Student: Which surface of the target, a protein adenylyltransferase, does this antibody Fv cover?

The target sequence is: MEKLRIDLPIEKIEDFCKKWKIQEFALFGSVLREDFRHDSDIDILVTFSEEAKHTLFDLVHMENELKEIFGREVDIVSRRGIETSRNYIRRNAILNSAEAVYAA

The starting design is: VH: QVQLVESGGGVVQPGGSLRLSCAASGFTFSDYSMHWVRQVPGKGLEWVAIIRSSESEEYYADSVQGRFTISRDNSKKTLFLRMNSLRAEDTAVYYCAKRIEYYAALDYWGQGTLVTVSS VL: DIQMTQSPSTLSASVGDRVTITCRASQGFRLLLAWYQQKPGKAPKLLIYKLDSLESGVPSRFSGSGSGTEFTLTITSLQPEDFATYYCQQGGYKSTFGQGTKVEIK

Predicted complex (target, then binder):
């Protein structure tokens, strides 16, 4: 069954979310499952606040900061991006399995 | 070995002010977020405020916003709650509590200090 | 803010009973869910964090579970020392507690 496979660095996640104006931060994918491996990436779903106007450079900074926080590679998916995706199977899988750990 | 000891409770009139202290020992105080939680005698727990470990950010319950101020002195390993404009409904036992490092639970609590707001 | 509602408010039980306490949240934060025990005149004691992980020293008769917005604390064989009030908490940075469930001797 779904179980978080890492220690959750909750204070660092909360500080990250305030810095980057994140409305909601959630985990999904293998980090919640038994098939999570030592070399697996952390899959992260973020909802940005409406005021946030992030560049592609900001997204690179976010991934680098999260890599430091989690100690491994991360993969950021935005909620707006996945909700507008025509890949409804992936969209539904992510949105139904994501586990929120921060909401503003 | 972790200890949290609250002090500064007492009887105060409505509209008055009071400052609570929480002395901490047995852990690296500056590494952890700290909370105040209160409990009206015979009633349930009510979260009051948090102050962050790495940044001096504070958040408050709506019921105390604008009237209470949480603060900390990391060199003295002490948490504070300054309470202004006190009301009868603020009468409660006030606990300080330590947040766990990796998850959002409160693993150690003090014994509490009673604040009574009455005419 | 996330609201937490516990049921029942009071529960009468005998030693050896299986008891179940339910907590419902206005939105799901199951990875941040905790349960506390409080005896009269004492501070609360952490029992369970991260939905289903037992704090050190907590007997294995306590268990947590849940999904979505509904969460459950179960005591599988109630002992005399378990008569107390139990609280759920969502542990976000603006934390909230359920109103409590008092477990009394029947």
């Amino acid at each position: 069954m779904e179980k978080l496979r890492i220690d959750l660095p909750i204070e660092k996640i909360e500080d990250f979310c305030k810095k980057w104006k994140i409305q909601e931060f959630a985990l999904f994918g293998s980090v919640l499952r038994e098939d999570f491996r030592h070399d697996s990436d952390i899959d992260i779903l973020v909802t940005f606040s409406e005021e946030a106007k992030h560049t592609l450079f900001d997204l690179v900074h976010m991934e680098n900061e999260l890599k430091e926080i989690f100690g491994r590679e991360v993969d950021i998916v935005s909620r707006r991006g996945i909700e507008t995706s025509r890949n409804y199977i992936r969209r539904n899988a992510i949105l139904n399995s994501a586990e929120a750990v921060y909401a503003a | 070995q972790v200890q949290l000891v609250e002090s500064g409770g007492g009887v105060v009139q409505p509209g008055g002010s009071l400052r609570l202290s929480c002395a901490a020992s047995g852990f690296t105080f500056s590494d952890y977020s700290m909370h105040w939680v209160r409990q009206v005698p015979g009633k349930g727990l009510e979260w009051v405020a948090i102050i962050r470990s790495s940044e001096s950010e504070e958040y408050y319950a709506d019921s105390v916003q604008g009237r209470f101020t949480i603060s900390r002195d990391n060199s003295k390993k002490t948490l504070f709650l300054r309470m202004n404009s006190l009301r009868a409904e603020d009468t409660a036992v006030y606990y300080c509590a330590k947040r766990i490092e990796y998850y959002a639970a409160l693993d150690y609590w003090g014994q509490g200090t009673l604040v009574t707001v009455s005419s | 803010d996330i609201q937490m509602t516990q049921s029942p408010s009071t529960l009468s039980a005998s030693v050896g009973d299986r008891v179940t306490i339910t907590c419902r949240a206005s939105q799901g934060f199951r990875l941040l869910l905790a349960w506390y025990q409080q005896k009269p005149g004492k501070a609360p004691k952490l029992l369970i964090y991260k939905l289903d992980s037992l704090e050190s020293g907590v007997p294995s008769r306590f268990s947590g579970s849940g999904s979505g917005t509904e969460f459950t604390l179960t005591i599988t064989s109630l002992q005399p020392e378990d008569f107390a009030t139990y609280y759920c908490q969502q542990g976000g940075y603006k934390s909230t507690f359920g109103q409590g469930t008092k477990v009394e001797i029947k």

Tutor: It covers a loop near the N-terminus, the charged helix that follows, and a strand near the C-terminus. All the structures and binding outcomes we discuss are model predictions, not measurements. Numbering runs sequentially along each chain, without an antibody scheme.

The heavy chain meets the target's loop at Asp7 and Leu8, and its helix at Glu11, Glu14, Asp15 and Lys18. The light chain lies mainly against the target's strand, from Glu99 to Ala103.

Student: What does light-chain Lys50Tyr/Tyr93Leu do?

Tutor: It is expected to enhance affinity, and both edits carry forward. In CDR-L2, Lys50 only grazes target Leu4, whereas tyrosine hydrogen-bonds to the backbone of target Ile6. In CDR-L3, Leu93 keeps the contact with target Tyr102 and adds target Glu14. Heavy-chain CDR-H3 also packs more extensively. Either edit could be responsible.

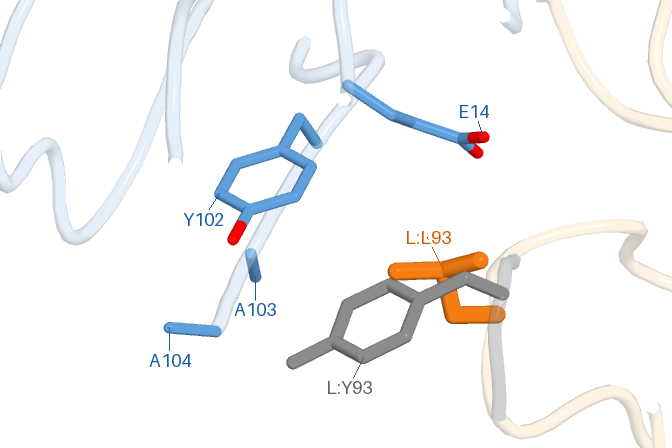
Light-chain Tyr93Leu is shown near target Glu14 and Tyr102, with the old side chain gray, the new one orange and target residues blue. Only one of the repeated predictions is pictured each time, with dashes for its possible hydrogen bonds; the discussion ignores those that don't recur across predictions.

Student: And heavy-chain Tyr102Asn with light-chain Ser53Thr?

Tutor: Predicted affinity is essentially unchanged, so neither edit is kept. The CDR-H3 tyrosine rests on target Asp7, Leu8 and Pro9; asparagine covers less but hydrogen-bonds to Asp7 and the Leu8 backbone. Light-chain Thr53 bonds to target Arg5, while light-chain Tyr50 loses its bond. Gains and losses may cancel.

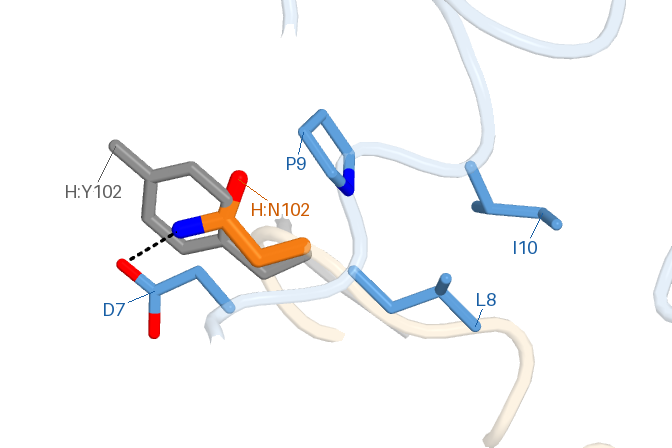
Heavy-chain Tyr102Asn appears beside target Asp7, Leu8 and Pro9.

Student: What about heavy-chain Arg52Lys/Tyr102Asn?

Tutor: No real change in affinity is expected, and the best design so far stands. Arg52, in CDR-H2, forms salt bridges with target Glu11, Glu14 and Asp15. Lysine retains the first two, which suggests that positive charge does much of the work. Asn102 packs against target Asp7 alone.

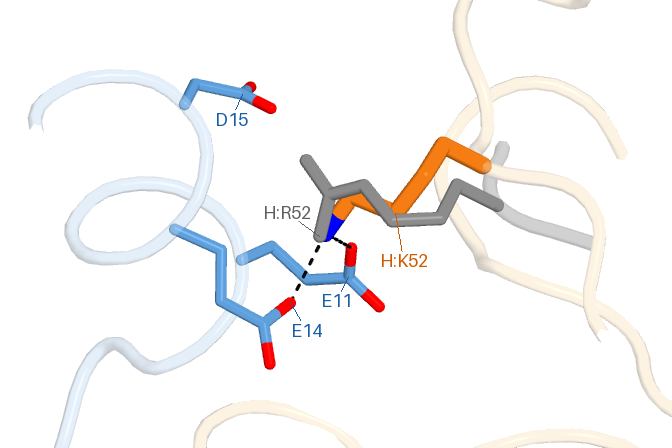
Heavy-chain Arg52Lys is drawn with target Glu11, Glu14 and Asp15.

Student: How does heavy-chain Tyr102Glu/Tyr103Arg fare with light-chain Asp52Ile?

Tutor: That design is expected to reduce affinity sharply and is dropped. Tyr103 hydrogen-bonds to target Asp7 and packs on Asp7 and Leu8, but arginine finds no stable partner. Glu102 puts negative charge against Asp7, plausibly a further cost. Light-chain Ile52 gains contacts with target Met1 and Lys3, while other light-chain contacts disappear.

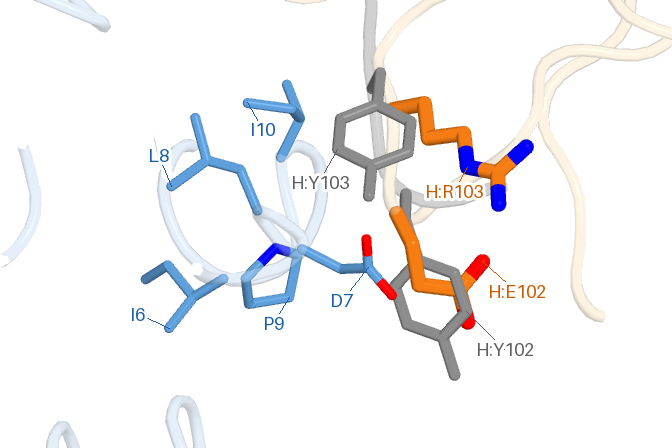
Heavy-chain Tyr102Glu/Tyr103Arg is shown along target Ile6 to Ile10.

Student: What happens with light-chain Phe29His/Arg30Lys?

Tutor: Affinity is expected to fall, so both CDR-L1 residues stay as they were. Phe29 lies across target Ala100, Tyr102 and Ala103, while the more polar histidine just brushes Ala100. Lysine loses the arginine's salt bridge to target Glu99, so charge alone seems insufficient here.

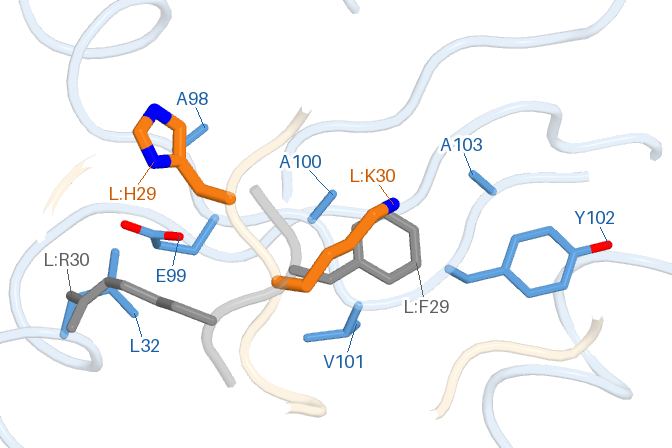
Light-chain Phe29His/Arg30Lys appears beside target Glu99 to Ala103.

Student: And heavy-chain Glu57Trp/Tyr102Met?

Tutor: A large reduction in affinity is expected, and the design is discarded. The model cannot place it reliably, so new contacts are unknown. Tryptophan cannot replace the salt bridge from CDR-H2 Glu57 to target Lys18, and methionine removes the ring lying on the target's loop.

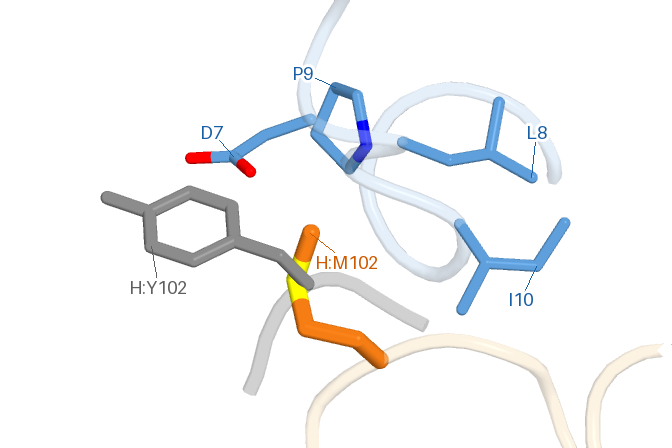
Heavy-chain Tyr102Met is drawn with target Asp7 to Ile10.

Student: What does heavy-chain Arg52Gly/Ser53Asn do?

Tutor: It is expected to reduce affinity greatly and is set aside. The antibody adopts another pose, with Gly52 skimming target Phe57 and Asn53 against target Thr55. Ser53 had no stable contact, so losing the arginine's salt bridges to the helix is the likelier cause.

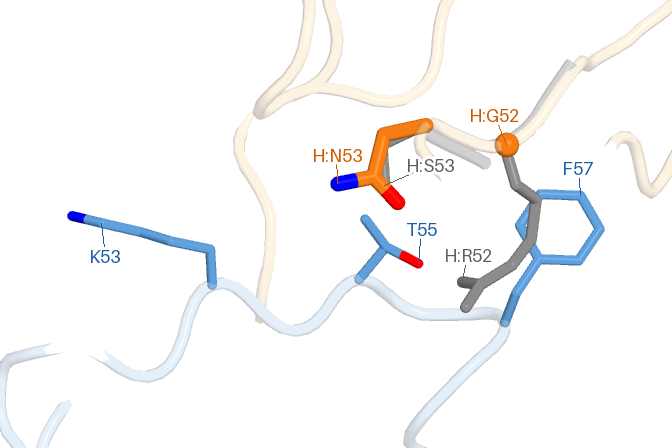
Heavy-chain Arg52Gly/Ser53Asn is shown near target Lys53, Thr55 and Phe57, with the old binder overlaid on the new pose.

Student: What about heavy-chain Arg99Asp/Tyr102Leu with light-chain Leu93Asn?

Tutor: Predicted affinity drops steeply, no dependable pose emerges, and nothing is kept. Arg99, in CDR-H3, pairs with target Glu11 and Glu14, which would probably repel aspartate. The other edits also alter packing residues, so the charge reversal cannot take all the blame.

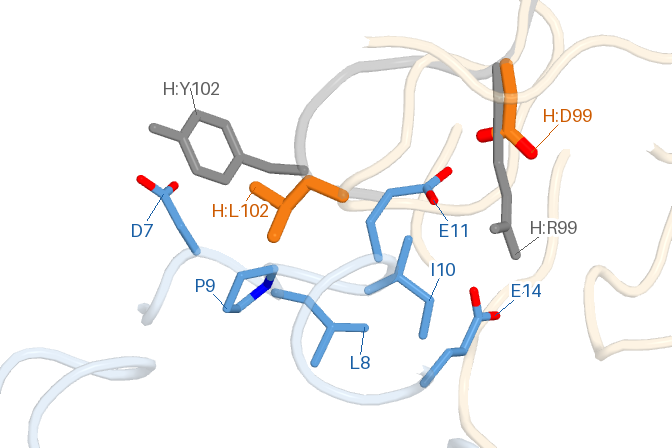
Heavy-chain Arg99Asp/Tyr102Leu is laid onto the earlier pose near target Asp7, Leu8, Glu11 and Glu14.

Student: How about light-chain Phe29Trp/Arg30Leu?

Tutor: This is expected to reduce affinity, leaving the best design so far in place. Despite its larger ring, tryptophan keeps only target Ala100 of the phenylalanine's partners. Leucine still touches target Glu99 but cannot form a salt bridge. The strand seems to need a particular fit more than added hydrophobicity.

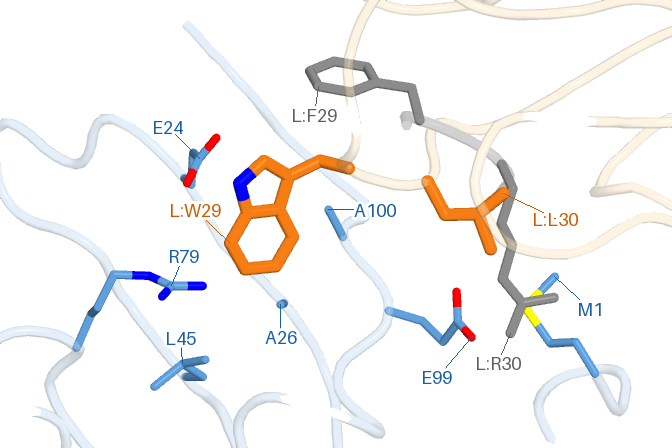
Light-chain Phe29Trp/Arg30Leu appears near target Glu99 and Ala100, with the old binder overlaid on the new pose.

Student: And heavy-chain Arg99Asn with light-chain Arg30Thr?

Tutor: Much weaker binding is predicted, with no trustworthy pose, so both arginines stay. Short, neutral side chains cannot reproduce their salt bridges, to target Glu11 and Glu14 from the heavy chain and target Glu99 from the light. Two anchors probably go at once.

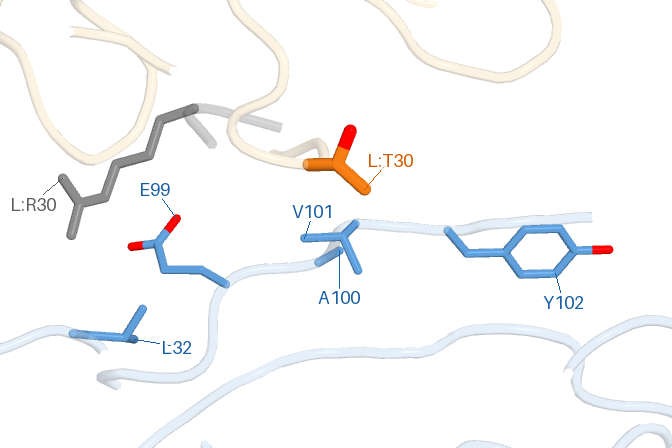
Light-chain Arg30Thr is laid onto the earlier pose beside target Glu99 to Tyr102.

Student: What comes of heavy-chain Arg52Ser/Glu57Asp?

Tutor: The pair is expected to reduce affinity substantially and is not kept. Its placement is uncertain. Serine removes the charge facing the target's acidic helix, and aspartate, though still negative, may be too short to reach target Lys18.

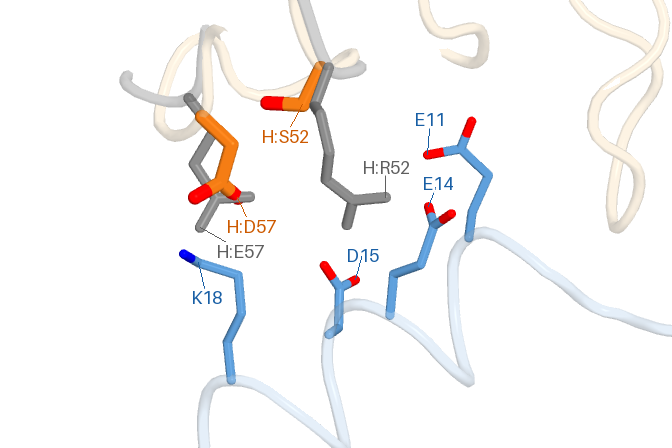
Heavy-chain Arg52Ser/Glu57Asp is laid onto the earlier pose near target Glu11, Glu14, Asp15 and Lys18.

Student: What about heavy-chain Ser33Ala with light-chain Gly28Leu?

Tutor: Lower affinity is expected, so neither carries forward. Alanine lacks the hydroxyl that bonds CDR-H1 Ser33 to target Glu11, and heavy-chain Ser53 picking up that partner apparently does not compensate. Leu28 merely grazes the target, while light-chain Tyr50 loses its bond to target Ile6.

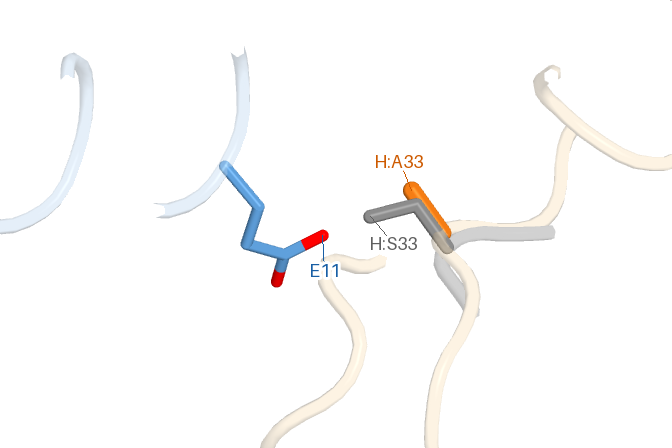
Heavy-chain Ser33Ala is drawn with target Glu11.

Student: And heavy-chain Glu57Trp/Tyr59Trp?

Tutor: Expected affinity falls heavily, the pose is unresolved, and the design is dropped. Tyr59 makes only glancing contact with target Lys18, but Glu57 pairs with its charge. Two bulky rings sacrifice that pairing and may crowd the helix.

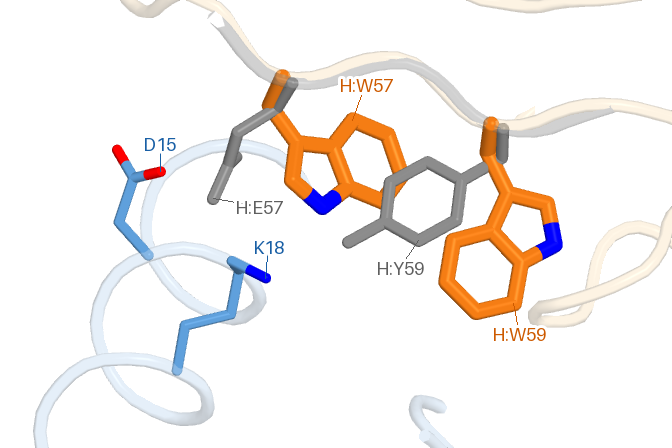
Heavy-chain Glu57Trp/Tyr59Trp is laid onto the earlier pose near target Asp15 and Lys18.

Student: How does heavy-chain Ile100Trp/Tyr102Asn fare with light-chain Gly28Ser?

Tutor: It is expected to enhance affinity and becomes the best design so far. Position 100 has no lasting target contact before or after, Ser28 only brushes the target's strand, and Asn102 packs on target Leu8 alone. However, heavy-chain Glu101 gains backbone-to-backbone hydrogen bonds with target Ile10 and Glu11. CDR-H3 may be settling differently, though no single edit can be credited; the earlier Asn102 designs showed no predicted gain.

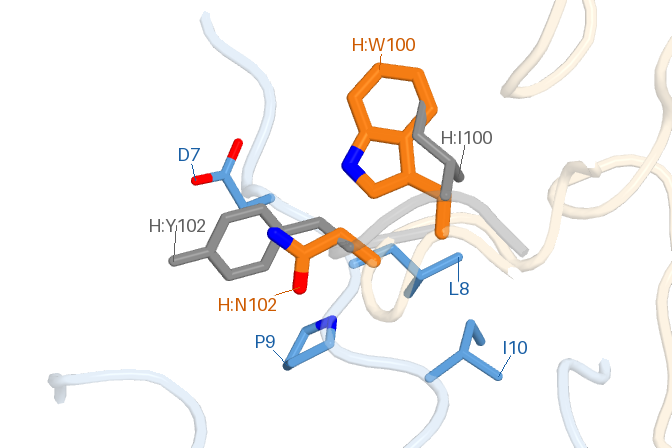
Heavy-chain Ile100Trp/Tyr102Asn appears beside target Asp7 to Ile10.

Student: What about heavy-chain Tyr103Asp with light-chain Ser28Ala/Ser53Ala?

Tutor: A major loss of affinity is expected, and all three are discarded. Asp103 keeps a backbone bond to target Leu8 but loses the tyrosine's packing and its bond to target Asp7, which may repel it. Heavy-chain Glu101 loses its backbone bonds too. On the light chain, Ala28 has no stable contact and Ala53 packs against target Arg5.

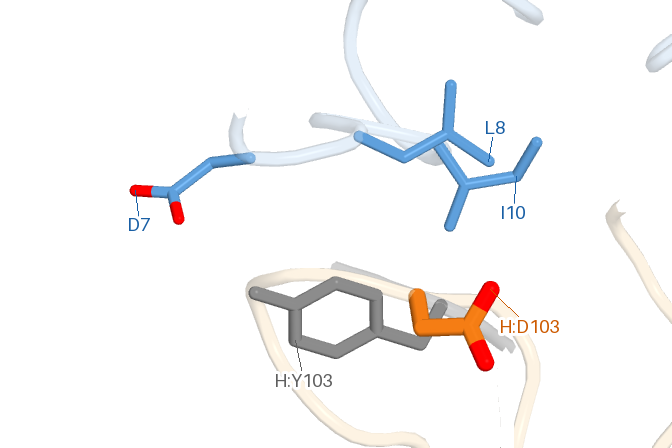
Heavy-chain Tyr103Asp is shown with target Asp7, Leu8 and Ile10.

Student: And heavy-chain Ser53Arg with light-chain Glu55Gln?

Tutor: This design is expected to enhance affinity, and both edits are kept. Serine hardly reaches target Glu11, whereas arginine packs against it and forms a salt bridge with target Asp15. Light-chain position 55 has no stable contact either way, so the arginine is the likelier contributor, although removing a negative charge could also suit this acidic surface.

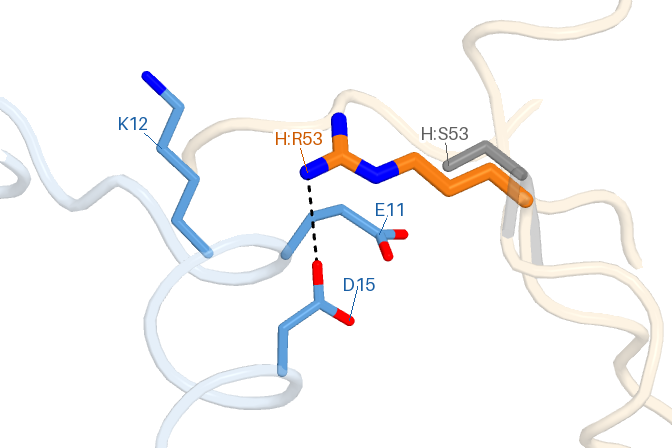
Heavy-chain Ser53Arg is drawn with target Glu11, Lys12 and Asp15.

Student: What does heavy-chain Glu57Ser/Tyr103Trp do?

Tutor: It is expected to reduce affinity and is not adopted. Serine gives up the salt bridge to target Lys18. Tryptophan preserves the packing on target Asp7 and Leu8 but lacks the tyrosine's hydrogen bond to Asp7. Light-chain Tyr50 also loses its bonds to the target's loop.

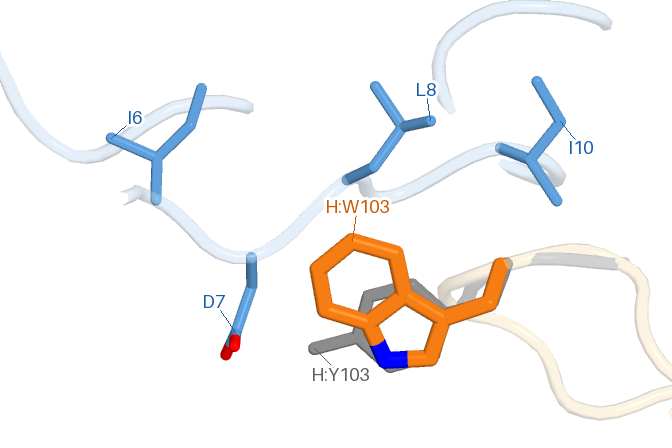
Heavy-chain Tyr103Trp appears beside target Ile6, Asp7, Leu8 and Ile10.

Student: Which design is best overall?

Tutor: The one combining heavy-chain Ser53Arg/Ile100Trp/Tyr102Asn with light-chain Gly28Ser/Lys50Tyr/Glu55Gln/Tyr93Leu. It is expected to enhance affinity greatly over the start, and its interface is modelled with confidence.

Its sequence is: VH: QVQLVESGGGVVQPGGSLRLSCAASGFTFSDYSMHWVRQVPGKGLEWVAIIRRSESEEYYADSVQGRFTISRDNSKKTLFLRMNSLRAEDTAVYYCAKRWENYAALDYWGQGTLVTVSS VL: DIQMTQSPSTLSASVGDRVTITCRASQSFRLLLAWYQQKPGKAPKLLIYYLDSLQSGVPSRFSGSGSGTEFTLTITSLQPEDFATYYCQQGGLKSTFGQGTKVEIK

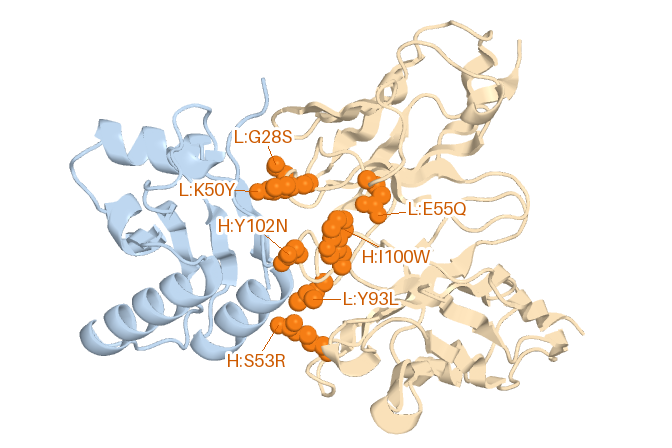
The final complex is shown with the target pale blue, the binder pale orange and the changed side chains as orange spheres.

Student: So what does this target want from a binder?

Tutor: At the helix, the predictions favor long, positive side chains at heavy-chain 52, 53 and 99, facing target Glu11, Glu14 and Asp15. They also favor a hydroxyl at heavy-chain 33 for target Glu11, and glutamate at heavy-chain 57 for target Lys18.

Along the target's loop and the start of its helix, they favor tyrosines at heavy-chain 103 and light-chain 50, which both pack and hydrogen-bond, plus backbone pairing from CDR-H3. Heavy-chain 102 tolerates asparagine in place of its ring.

At the strand, they favor light-chain Phe29 for packing, light-chain Arg30 for target Glu99, and light-chain leucines 31 and 32 against target Val101.

Since the edits came in groups, individual preferences remain inferences. The predictions argue against stripping charge from the arginines, placing acids against the target's acidic residues, and trading a salt bridge or hydrogen bond for bulk.